# Mutating a nanobody against a EutQ family protein

The target is an ethanolamine utilization EutQ family protein from Pseudomonadota.

Target sequence: MSSKPFQYKKQAIKDSQPSMNVAGVPAWLGDTFISADADKRICAGFFRLEKGNALNYSYDYEEMKIVVEGTFIISDDTGQKVTATVGDVLYFPSGSNIKFETPDHAIGFFCGQRVPL

Starting nanobody (VHH), numbered sequentially along the chain: EVQLVESGGGLVKPGGSLRLSCAASGFDGNFFVMAWFRQAPGKEREFVSAISLRGSTEYADSVKGRFTISRDNAKNSLYLQMNSLRAEDTAVYYCAASPTLPARVDPPNKFGYWGQGTLVTVSS

Folding the sequences together gives this model.
Amino acid sequence: MSSKPFQYKKQAIKDSQPSMNVAGVPAWLGDTFISADADKRICAGFFRLEKGNALNYSYDYEEMKIVVEGTFIISDDTGQKVTATVGDVLYFPSGSNIKFETPDHAIGFFCGQRVPL
Amino acid sequence: EVQLVESGGGLVKPGGSLRLSCAASGFDGNFFVMAWFRQAPGKEREFVSAISLRGSTEYADSVKGRFTISRDNAKNSLYLQMNSLRAEDTAVYYCAASPTLPARVDPPNKFGYWGQGTLVTVSS
């Protein structure tokens, strides 16, 4: 019948994200938009990490991330380690096991094909 | 040690209601996904419903409109309200949990933590 309007959330990077509730890890994660079709699901939003214990995360889905603030120190179980800063893009394939750290704080914008939060 | 313990199973007549509970202990924090699966005699374990940390839900087509999943993150507990029960709902119901988000919740191999099950029998 009619086209679908696009959606917009002004300054979404500034929204408070809920805690990931990973004990001892200062990490926050939230979905800004969730596409409606579960077979073509895209969940996108912001991930914040503060200085402290590392977040260890096993991906069972595909995710892209761009650093939008601060610095991530990112490593995987293949021995790869990078320091990622604003503008750097990361791909986390399904099956990867990732460690996230930061020397101060970091914010990434992600887009992943997974069930909504 | 992480344990998931189900309760609330029993015998109920068709059209009746039952509320299942699952208490998680020994895990520091909350699971990203908790789910109910069921297994009828001679059949494979099948997906019933799942709920994510923030309350997003999924239901198998066979239970939509009849079952309601919920969780209490403060108590690390999972619930299933089952209404309008039918004979085909007879099964052992299992609580399952994952500390990560999967791409899909319906395969049982996406869950690393399982309870021992609670029997639900729907019979006249």
């Amino acid at each position: 019948m009619s086209s679908k309007p696009f959606q917009y959330k002004k300054q979404a990077i500034k929204d408070s994200q809920p805690s990931m509730n990973v004990a001892g890890v200062p990490a926050w994660l939230g979905d800004t938009f969730i596409s409606a079709d579960a077979d073509k699901r895209i969940c996108a939003g912001f991930f914040r990490l503060e200085k402290g214990n590392a977040l260890n995360y096993s991906y069972d889905y595909e995710e892209m991330k761009i650093v939008v603030e601060g610095t991530f120190i990112i490593s995987d179980d293949t021995g790869q380690k990078v320091t990622a800063t604003v503008g750097d893009v990361l791909y986390f394939p399904s099956g990867s096991n990732i460690k996230f750290e930061t020397p101060d704080h970091a914010i990434g914008f992600f887009c992943g094909q997974r069930v909504p939060l | 040690e992480v344990q998931l313990v189900e309760s609330g199973g029993g015998l109920v007549k068709p059209g009746g209601s039952l509320r299942l509970s699952c208490a998680a202990s020994g895990f520091d924090g909350n699971f990203f996904v908790m789910a109910w699966f069921r297994q009828a005699p001679g059949k494979e374990r099948e997906f019933v419903s799942a709920i994510s940390l923030r309350g997003s839900t999924e239901y198998a087509d066979s239970v939509k409109g009849r079952f309601t999943i919920s969780r209490d993150n403060a108590k690390n507990s999972l619930y299933l309200q089952m209404n309008s029960l039918r004979a085909e709902d007879t099964a052992v119901y299992y609580c399952a949990a994952s500390p990560t988000l999967p791409a899909r919740v319906d395969p049982p191999n996406k869950f690393g933590y399982w309870g021992q099950g609670t029997l639900v029998t729907v019979s006249s």

All structures and binding outcomes here are computational predictions, and none has been measured.

## 1. R104->E

Reversing a charge in CDR3 with R104->E lowers predicted affinity, so the starting design remains the current lead. The arginine only grazes target D39 and V115. A glutamate near D39 may be repelled, but the variant cannot be placed reliably on the target, so this explanation is tentative.

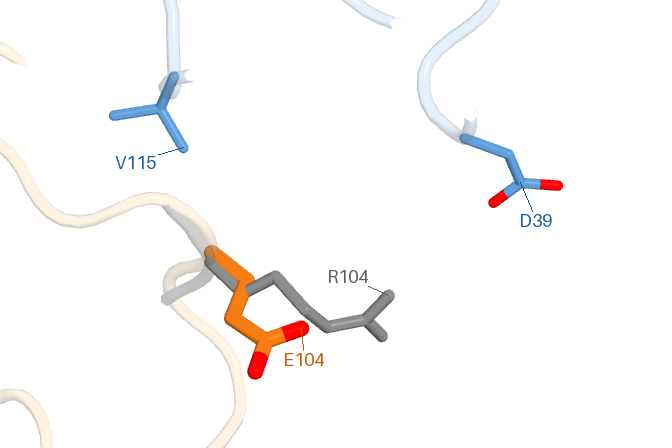
R104->E near target D39 and V115, with the old side chain gray, the new one orange and target residues blue. In every panel, a dashed line is a polar contact in that particular model; the description keeps to bonds found in a majority of the models.

## 2. A103->R + R104->S

With A103->R + R104->S in CDR3, the nanobody is predicted to bind more weakly, and the pair is dropped. In the current lead, A103 forms a backbone hydrogen bond with target D60. The mutations effectively move the arginine one place along the loop, where it may fit poorly. Without a dependable model of the complex, neither can be singled out.

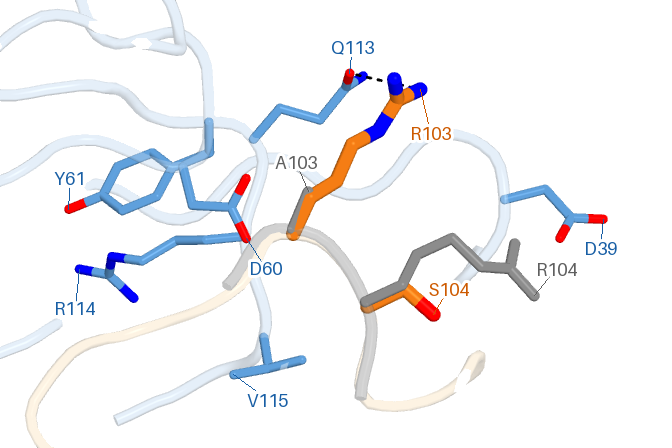
A103->R + R104->S with target D39, D60, Y61 and Q113 to V115.

## 3. D28->I

D28->I, in CDR1, leaves predicted affinity about the same and is not kept. The aspartate rests against target A23, whereas the isoleucine finds no lasting partner. Neither that contact nor the negative charge seems to contribute much.

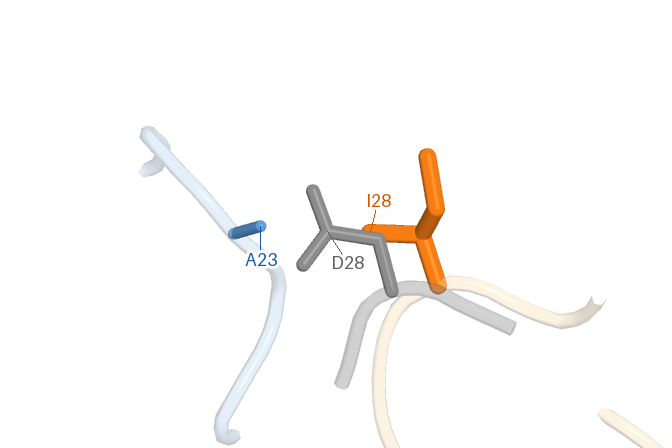
D28->I beside target A23.

## 4. A103->S

The CDR3 variant A103->S is predicted to bind about as well as the current lead, which stays in place. Alanine's backbone hydrogen bond to target D60 gives way to glancing contacts with D60, Y61 and Q113 to V115. A small polar residue is apparently tolerated here, even when that bond loosens.

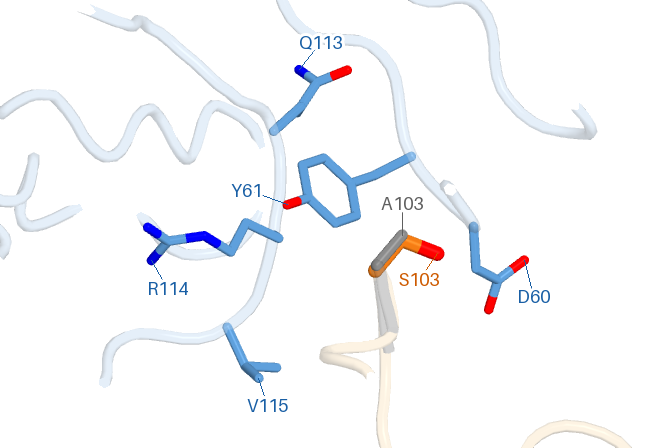
A103->S among target D60, Y61, Q113, R114 and V115.

## 5. R54->T

Predicted affinity falls with R54->T in CDR2, so arginine stays. Its long side chain lies against target P18 and L117, and it hydrogen-bonds to the backbone of P18, S19 and L29. Threonine is probably too short to cover this surface, although the variant yields no trustworthy binding geometry to check.

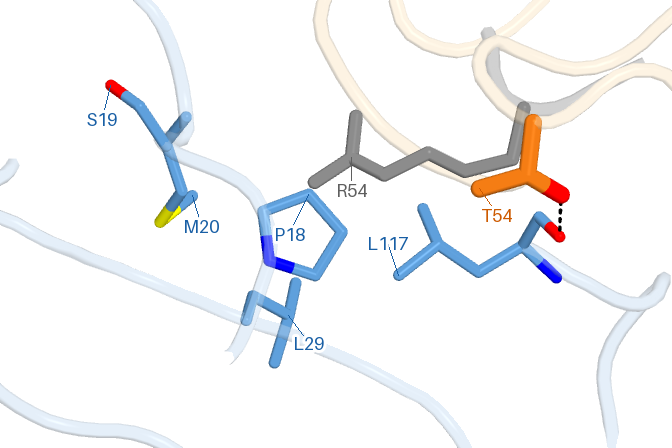
R54->T with target P18, S19, M20, L29 and L117.

## 6. G29->T + R54->H

Combining G29->T + R54->H gives a variant predicted to bind far worse, and it is discarded. In the current lead, G29 of CDR1 just brushes target N21 and A23. Threonine could restrict the loop's shape, while histidine might not reproduce arginine's fit against target P18 and L117. The variant's placement is uncertain, and either mutation or both could be responsible.

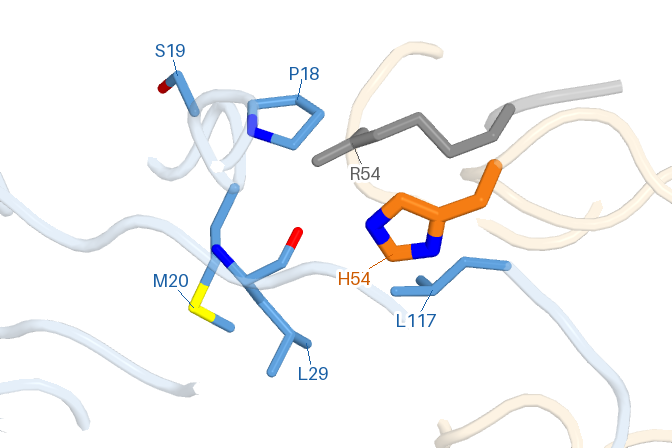
R54->H, with the variant overlaid on the earlier design's pose, near target P18, S19, L29 and L117.

## 7. P102->K

With P102->K in CDR3, predicted affinity rises sharply, and this variant becomes the current lead. Proline offers only a backbone hydrogen bond to target V115. Lysine keeps it, lies against target D60 and forms a salt bridge with it, while binder R54 loses its bond to the backbone of target L29.

Lysine brings both a charged tip and a long hydrocarbon stem, and it removes proline's constraint on the backbone. The gain could come from any of these, so a new salt bridge does not prove that charge is the cause.

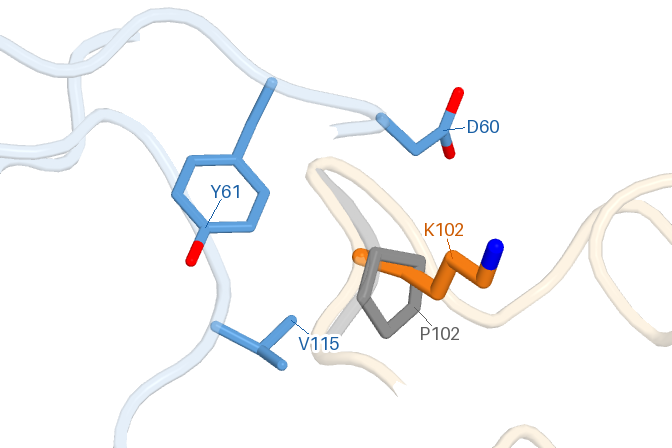
P102->K with target D60, Y61 and V115.

## 8. S56->W

The CDR2 mutation S56->W is predicted to tighten binding and joins K102 in the current lead. Serine touches target P116 and hydrogen-bonds to the backbone of L117. Tryptophan gives up those bonds but spans both V115 and P116, a nonpolar patch that plausibly suits its broad ring. Nearby, binder S52 gains a hydrogen bond to the target backbone at L117, and binder R54 does so at P18 and L29, suggesting that the whole loop sits better.

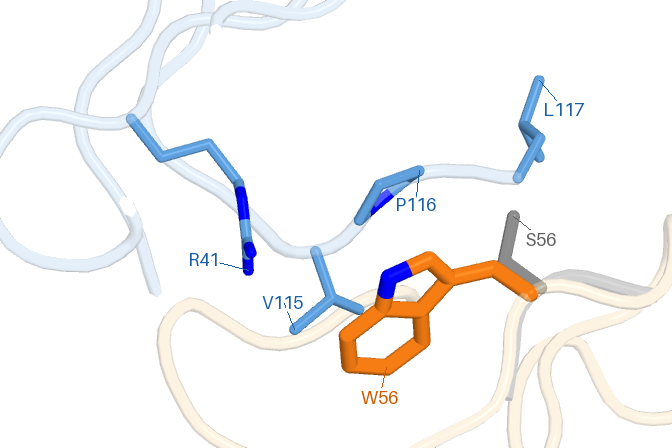
S56->W with target R41, V115, P116 and L117.

## 9. D28->T + W56->V

Predicted affinity falls steeply for D28->T + W56->V, and neither mutation is retained. Threonine preserves the contact with target A23, but valine reaches only P116 and leaves V115. Binder N30 and S52 lose hydrogen bonds to the backbones of target N21 and P116, respectively, and binder F32 parts from target L29. Since position 28 tolerates isoleucine, removing the large ring is the likelier cause, though it is not tested alone.

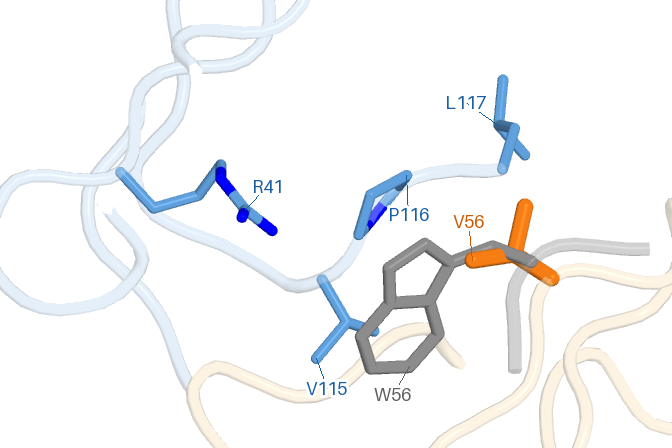
W56->V with target R41, V115, P116 and L117.

## 10. L101->V

Shortening a CDR3 side chain with L101->V weakens predicted binding, so leucine is kept. Both residues hydrogen-bond through their backbone to target Y57 and contact R114 and L117, but valine exchanges Y61 for V115. Elsewhere, binder F32 loses target L29, and binder S52 and R54 lose hydrogen bonds to target P116 and P18. Leucine's extra reach may help seat the other loops.

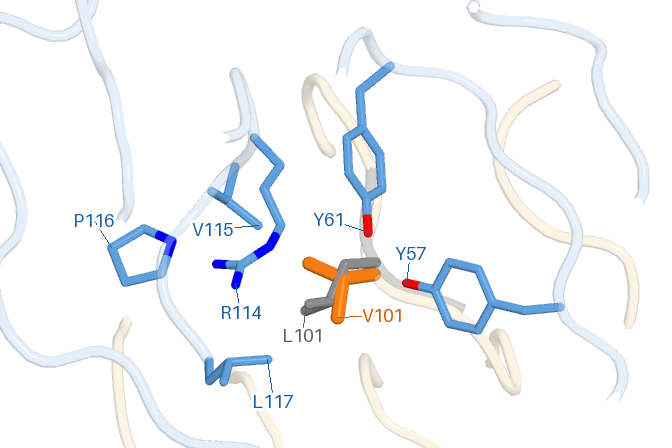
L101->V among target Y57, Y61 and R114 to L117.

## 11. L101->W

Enlarging the same side chain with L101->W makes predicted binding much weaker, and the current lead is unchanged. Tryptophan retains the backbone bond and contacts target L29, Y57, R114 and L117, but not Y61. Meanwhile binder F32 loses target L29 and L117, and binder N30 loses its backbone bond to target N21. The ring appears to crowd F32 out of its place. Together with valine, this suggests a site sized for leucine.

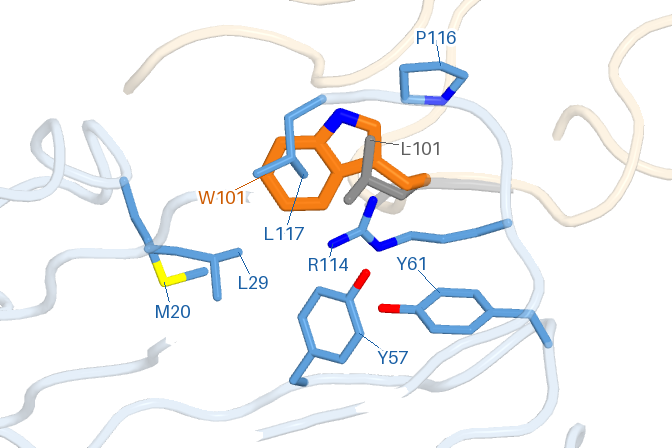
L101->W among target M20, L29, Y57, Y61, R114 and L117.

## 12. G29->V

The variant carrying G29->V in CDR1 is predicted to bind far more weakly and is set aside. Glycine hardly meets target N21, and valine has no stable contact, so the main changes fall on their neighbors. Binder D28 leaves target A23, and binder N30 loses its hydrogen bonds to N21. New polar contacts from binder T100 and K102 to target D60 do not compensate. Glycine probably permits a backbone shape that presents N30 to the target and that a branched residue cannot easily adopt.

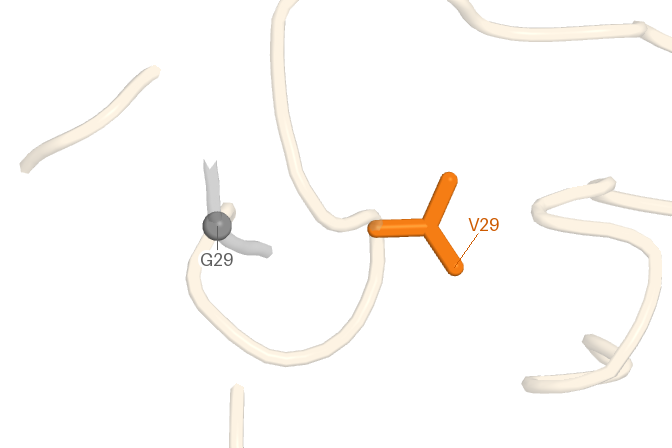
G29->V, with the old binder overlaid on the new pose and no target residue near enough to draw.

## 13. T100->V + K102->L

The CDR3 pair T100->V + K102->L is predicted to bind better and forms the new current lead, along with W56. The contacts look much as before: position 100 lies against target Y57, while position 102 rests on D60 and keeps its backbone bond to V115.

The contacts alone therefore do not explain the gain, and the credit cannot be divided. Nonpolar side chains may simply cost less to bury than a hydroxyl or an amine. Position 102 evidently does not require a positive charge, even beside an aspartate.

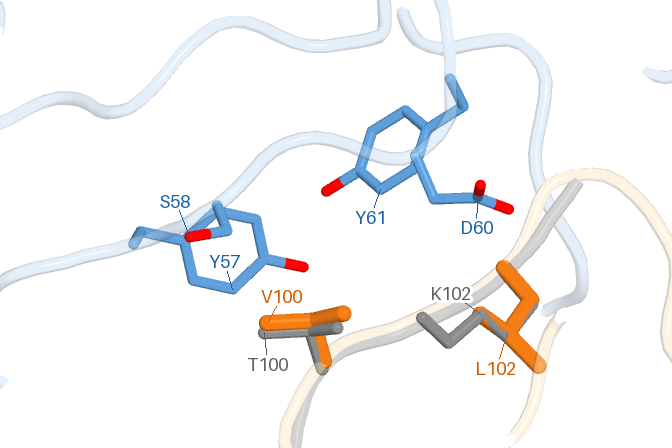
T100->V + K102->L with target Y57, S58, D60 and Y61.

## 14. R54->I

Predicted affinity holds roughly steady with R54->I, and the current lead keeps its arginine. Isoleucine still contacts target P18 and L117 but lacks the hydrogen bond to the S19 backbone. Binder L53 picks up target M20 and binder W56 gains a backbone bond to L117, while binder A103 loses target Y61. Compared with threonine, tested in an earlier background, this suggests that sufficient nonpolar bulk can stand in for arginine.

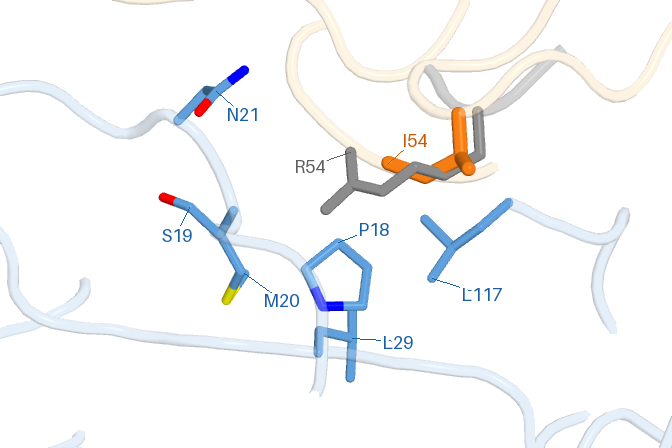
R54->I with target P18 to N21, L29 and L117.

## 15. R54->Y + L102->Y

R54->Y + L102->Y brings a large fall in predicted affinity and is not carried forward. Locally, little is lost. Y54 contacts target P18 and L117 and bonds to the backbone of L29 instead of S19, and Y102 keeps leucine's partners. Farther away, binder N30 loses its backbone bond and packing with target N21, and binder L101 loses target Y61, although binder F32 gains target Y57. One or both rings may shift the nanobody enough to loosen CDR1.

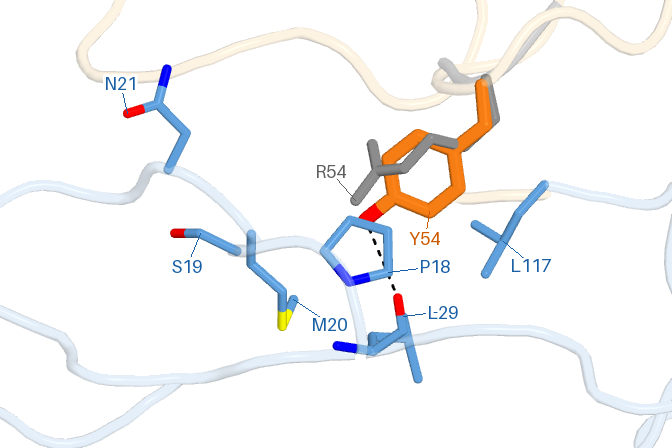
R54->Y with target P18 to N21, L29 and L117.

## 16. D28->Y

D28->Y makes little difference to predicted binding, so aspartate remains. Tyrosine only skims target A23, and binder A103 loses its contact with target Y61. With acidic, aliphatic and aromatic residues faring alike, position 28 seems to lie at the forgiving edge of the interface.

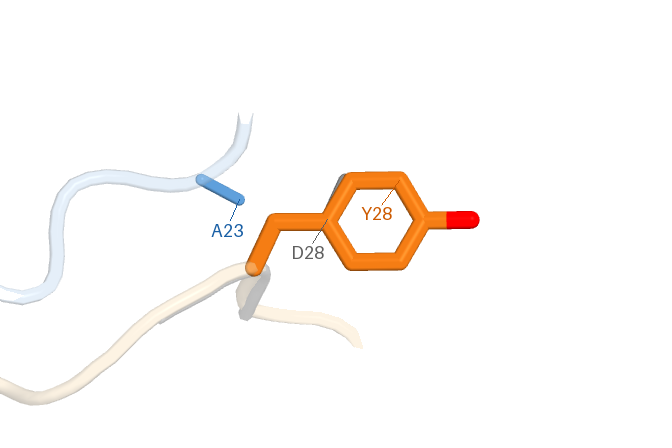
D28->Y beside target A23.

## 17. N30->Y + L102->I

With N30->Y + L102->I, the nanobody is predicted to bind much worse, and the current lead stands. Tyrosine still touches target N21 but makes none of asparagine's hydrogen bonds to it. Isoleucine preserves the contacts with target D60 and V115, though neighboring A103 loses its backbone bond to D60. Binder D28 and F32 also separate from target A23 and L29. Disrupting the N21 pairing is a plausible cause, echoing G29->V, but isoleucine's different branching may contribute.

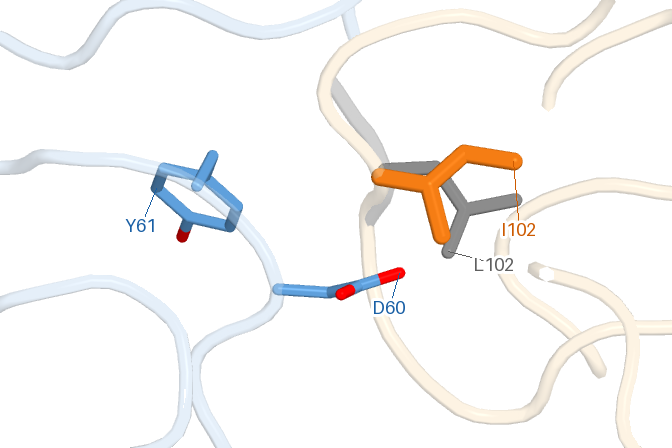
L102->I beside target D60 and Y61.

## 18. R54->L

The R54->L variant is predicted to bind about as tightly as the current lead and does not replace it. Leucine covers target P18 and L117 without the hydrogen bond to S19, and binder A103 again loses target Y61. As with isoleucine, packing appears to matter more here than charge.

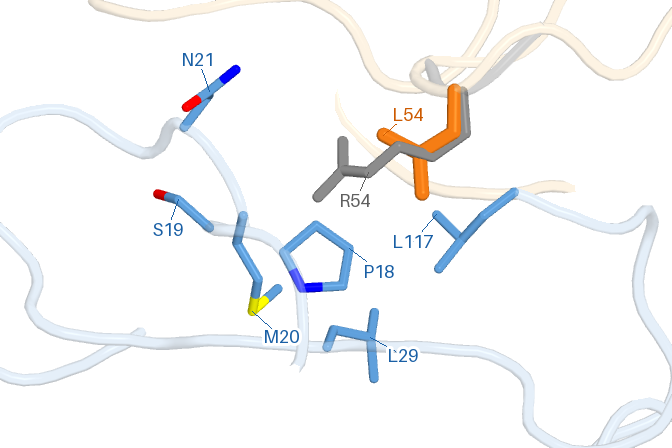
R54->L with target P18 to N21, L29 and L117.

## The best design and what the target favors

The best design is variant 13, which differs from the start by S56->W + T100->V + P102->L. It is predicted to bind far more tightly than the starting nanobody, and its interface is modelled with confidence.

Final sequence: EVQLVESGGGLVKPGGSLRLSCAASGFDGNFFVMAWFRQAPGKEREFVSAISLRGWTEYADSVKGRFTISRDNAKNSLYLQMNSLRAEDTAVYYCAASPVLLARVDPPNKFGYWGQGTLVTVSS

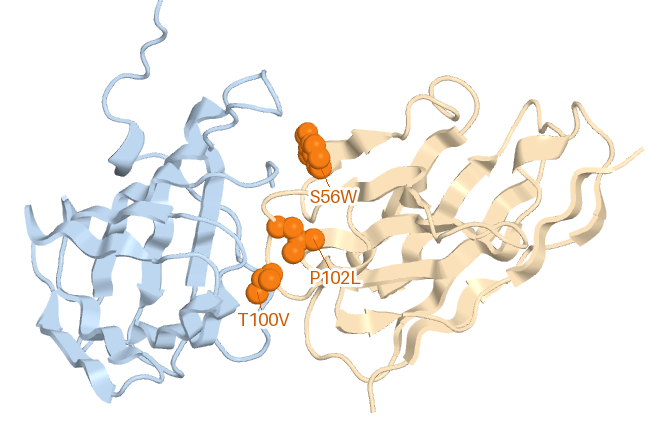
The whole final complex, with the target pale blue, the binder pale orange and side chains that differ from the start as orange spheres.

The predictions favor nonpolar side chains of suitable size, supported by hydrogen bonds to the target backbone. In CDR3, they prefer leucine at 101, against target Y61, R114 and L117. Valine at 100 on target Y57 and leucine at 102 on target D60 are favored as a pair. Binder V105 contacts target V115 and binder K110 forms a salt bridge with D60, though neither position is varied.

In CDR2, the predictions favor tryptophan at 56 over target V115 and P116, and arginine, isoleucine or leucine at 54 against target P18 and L117. Binder S52 supplies hydrogen bonds to the nearby target backbone. In CDR1, they favor keeping glycine at 29 and asparagine at 30 for the pairing with target N21, and leaving binder F32 room on target M20, L29 and L117. Position 28 is permissive, and 103 accepts alanine or serine.

The predictions argue against a branched residue at 29, threonine at 54, valine or tryptophan at 101, and glutamate at 104. On the weaker evidence of paired mutations, they also discourage shrinking W56 or placing tyrosines at both 54 and 102. The most consistent warning sign is loss of the backbone hydrogen bond between binder N30 and target N21, which accompanies every large predicted fall for which contacts can be modelled.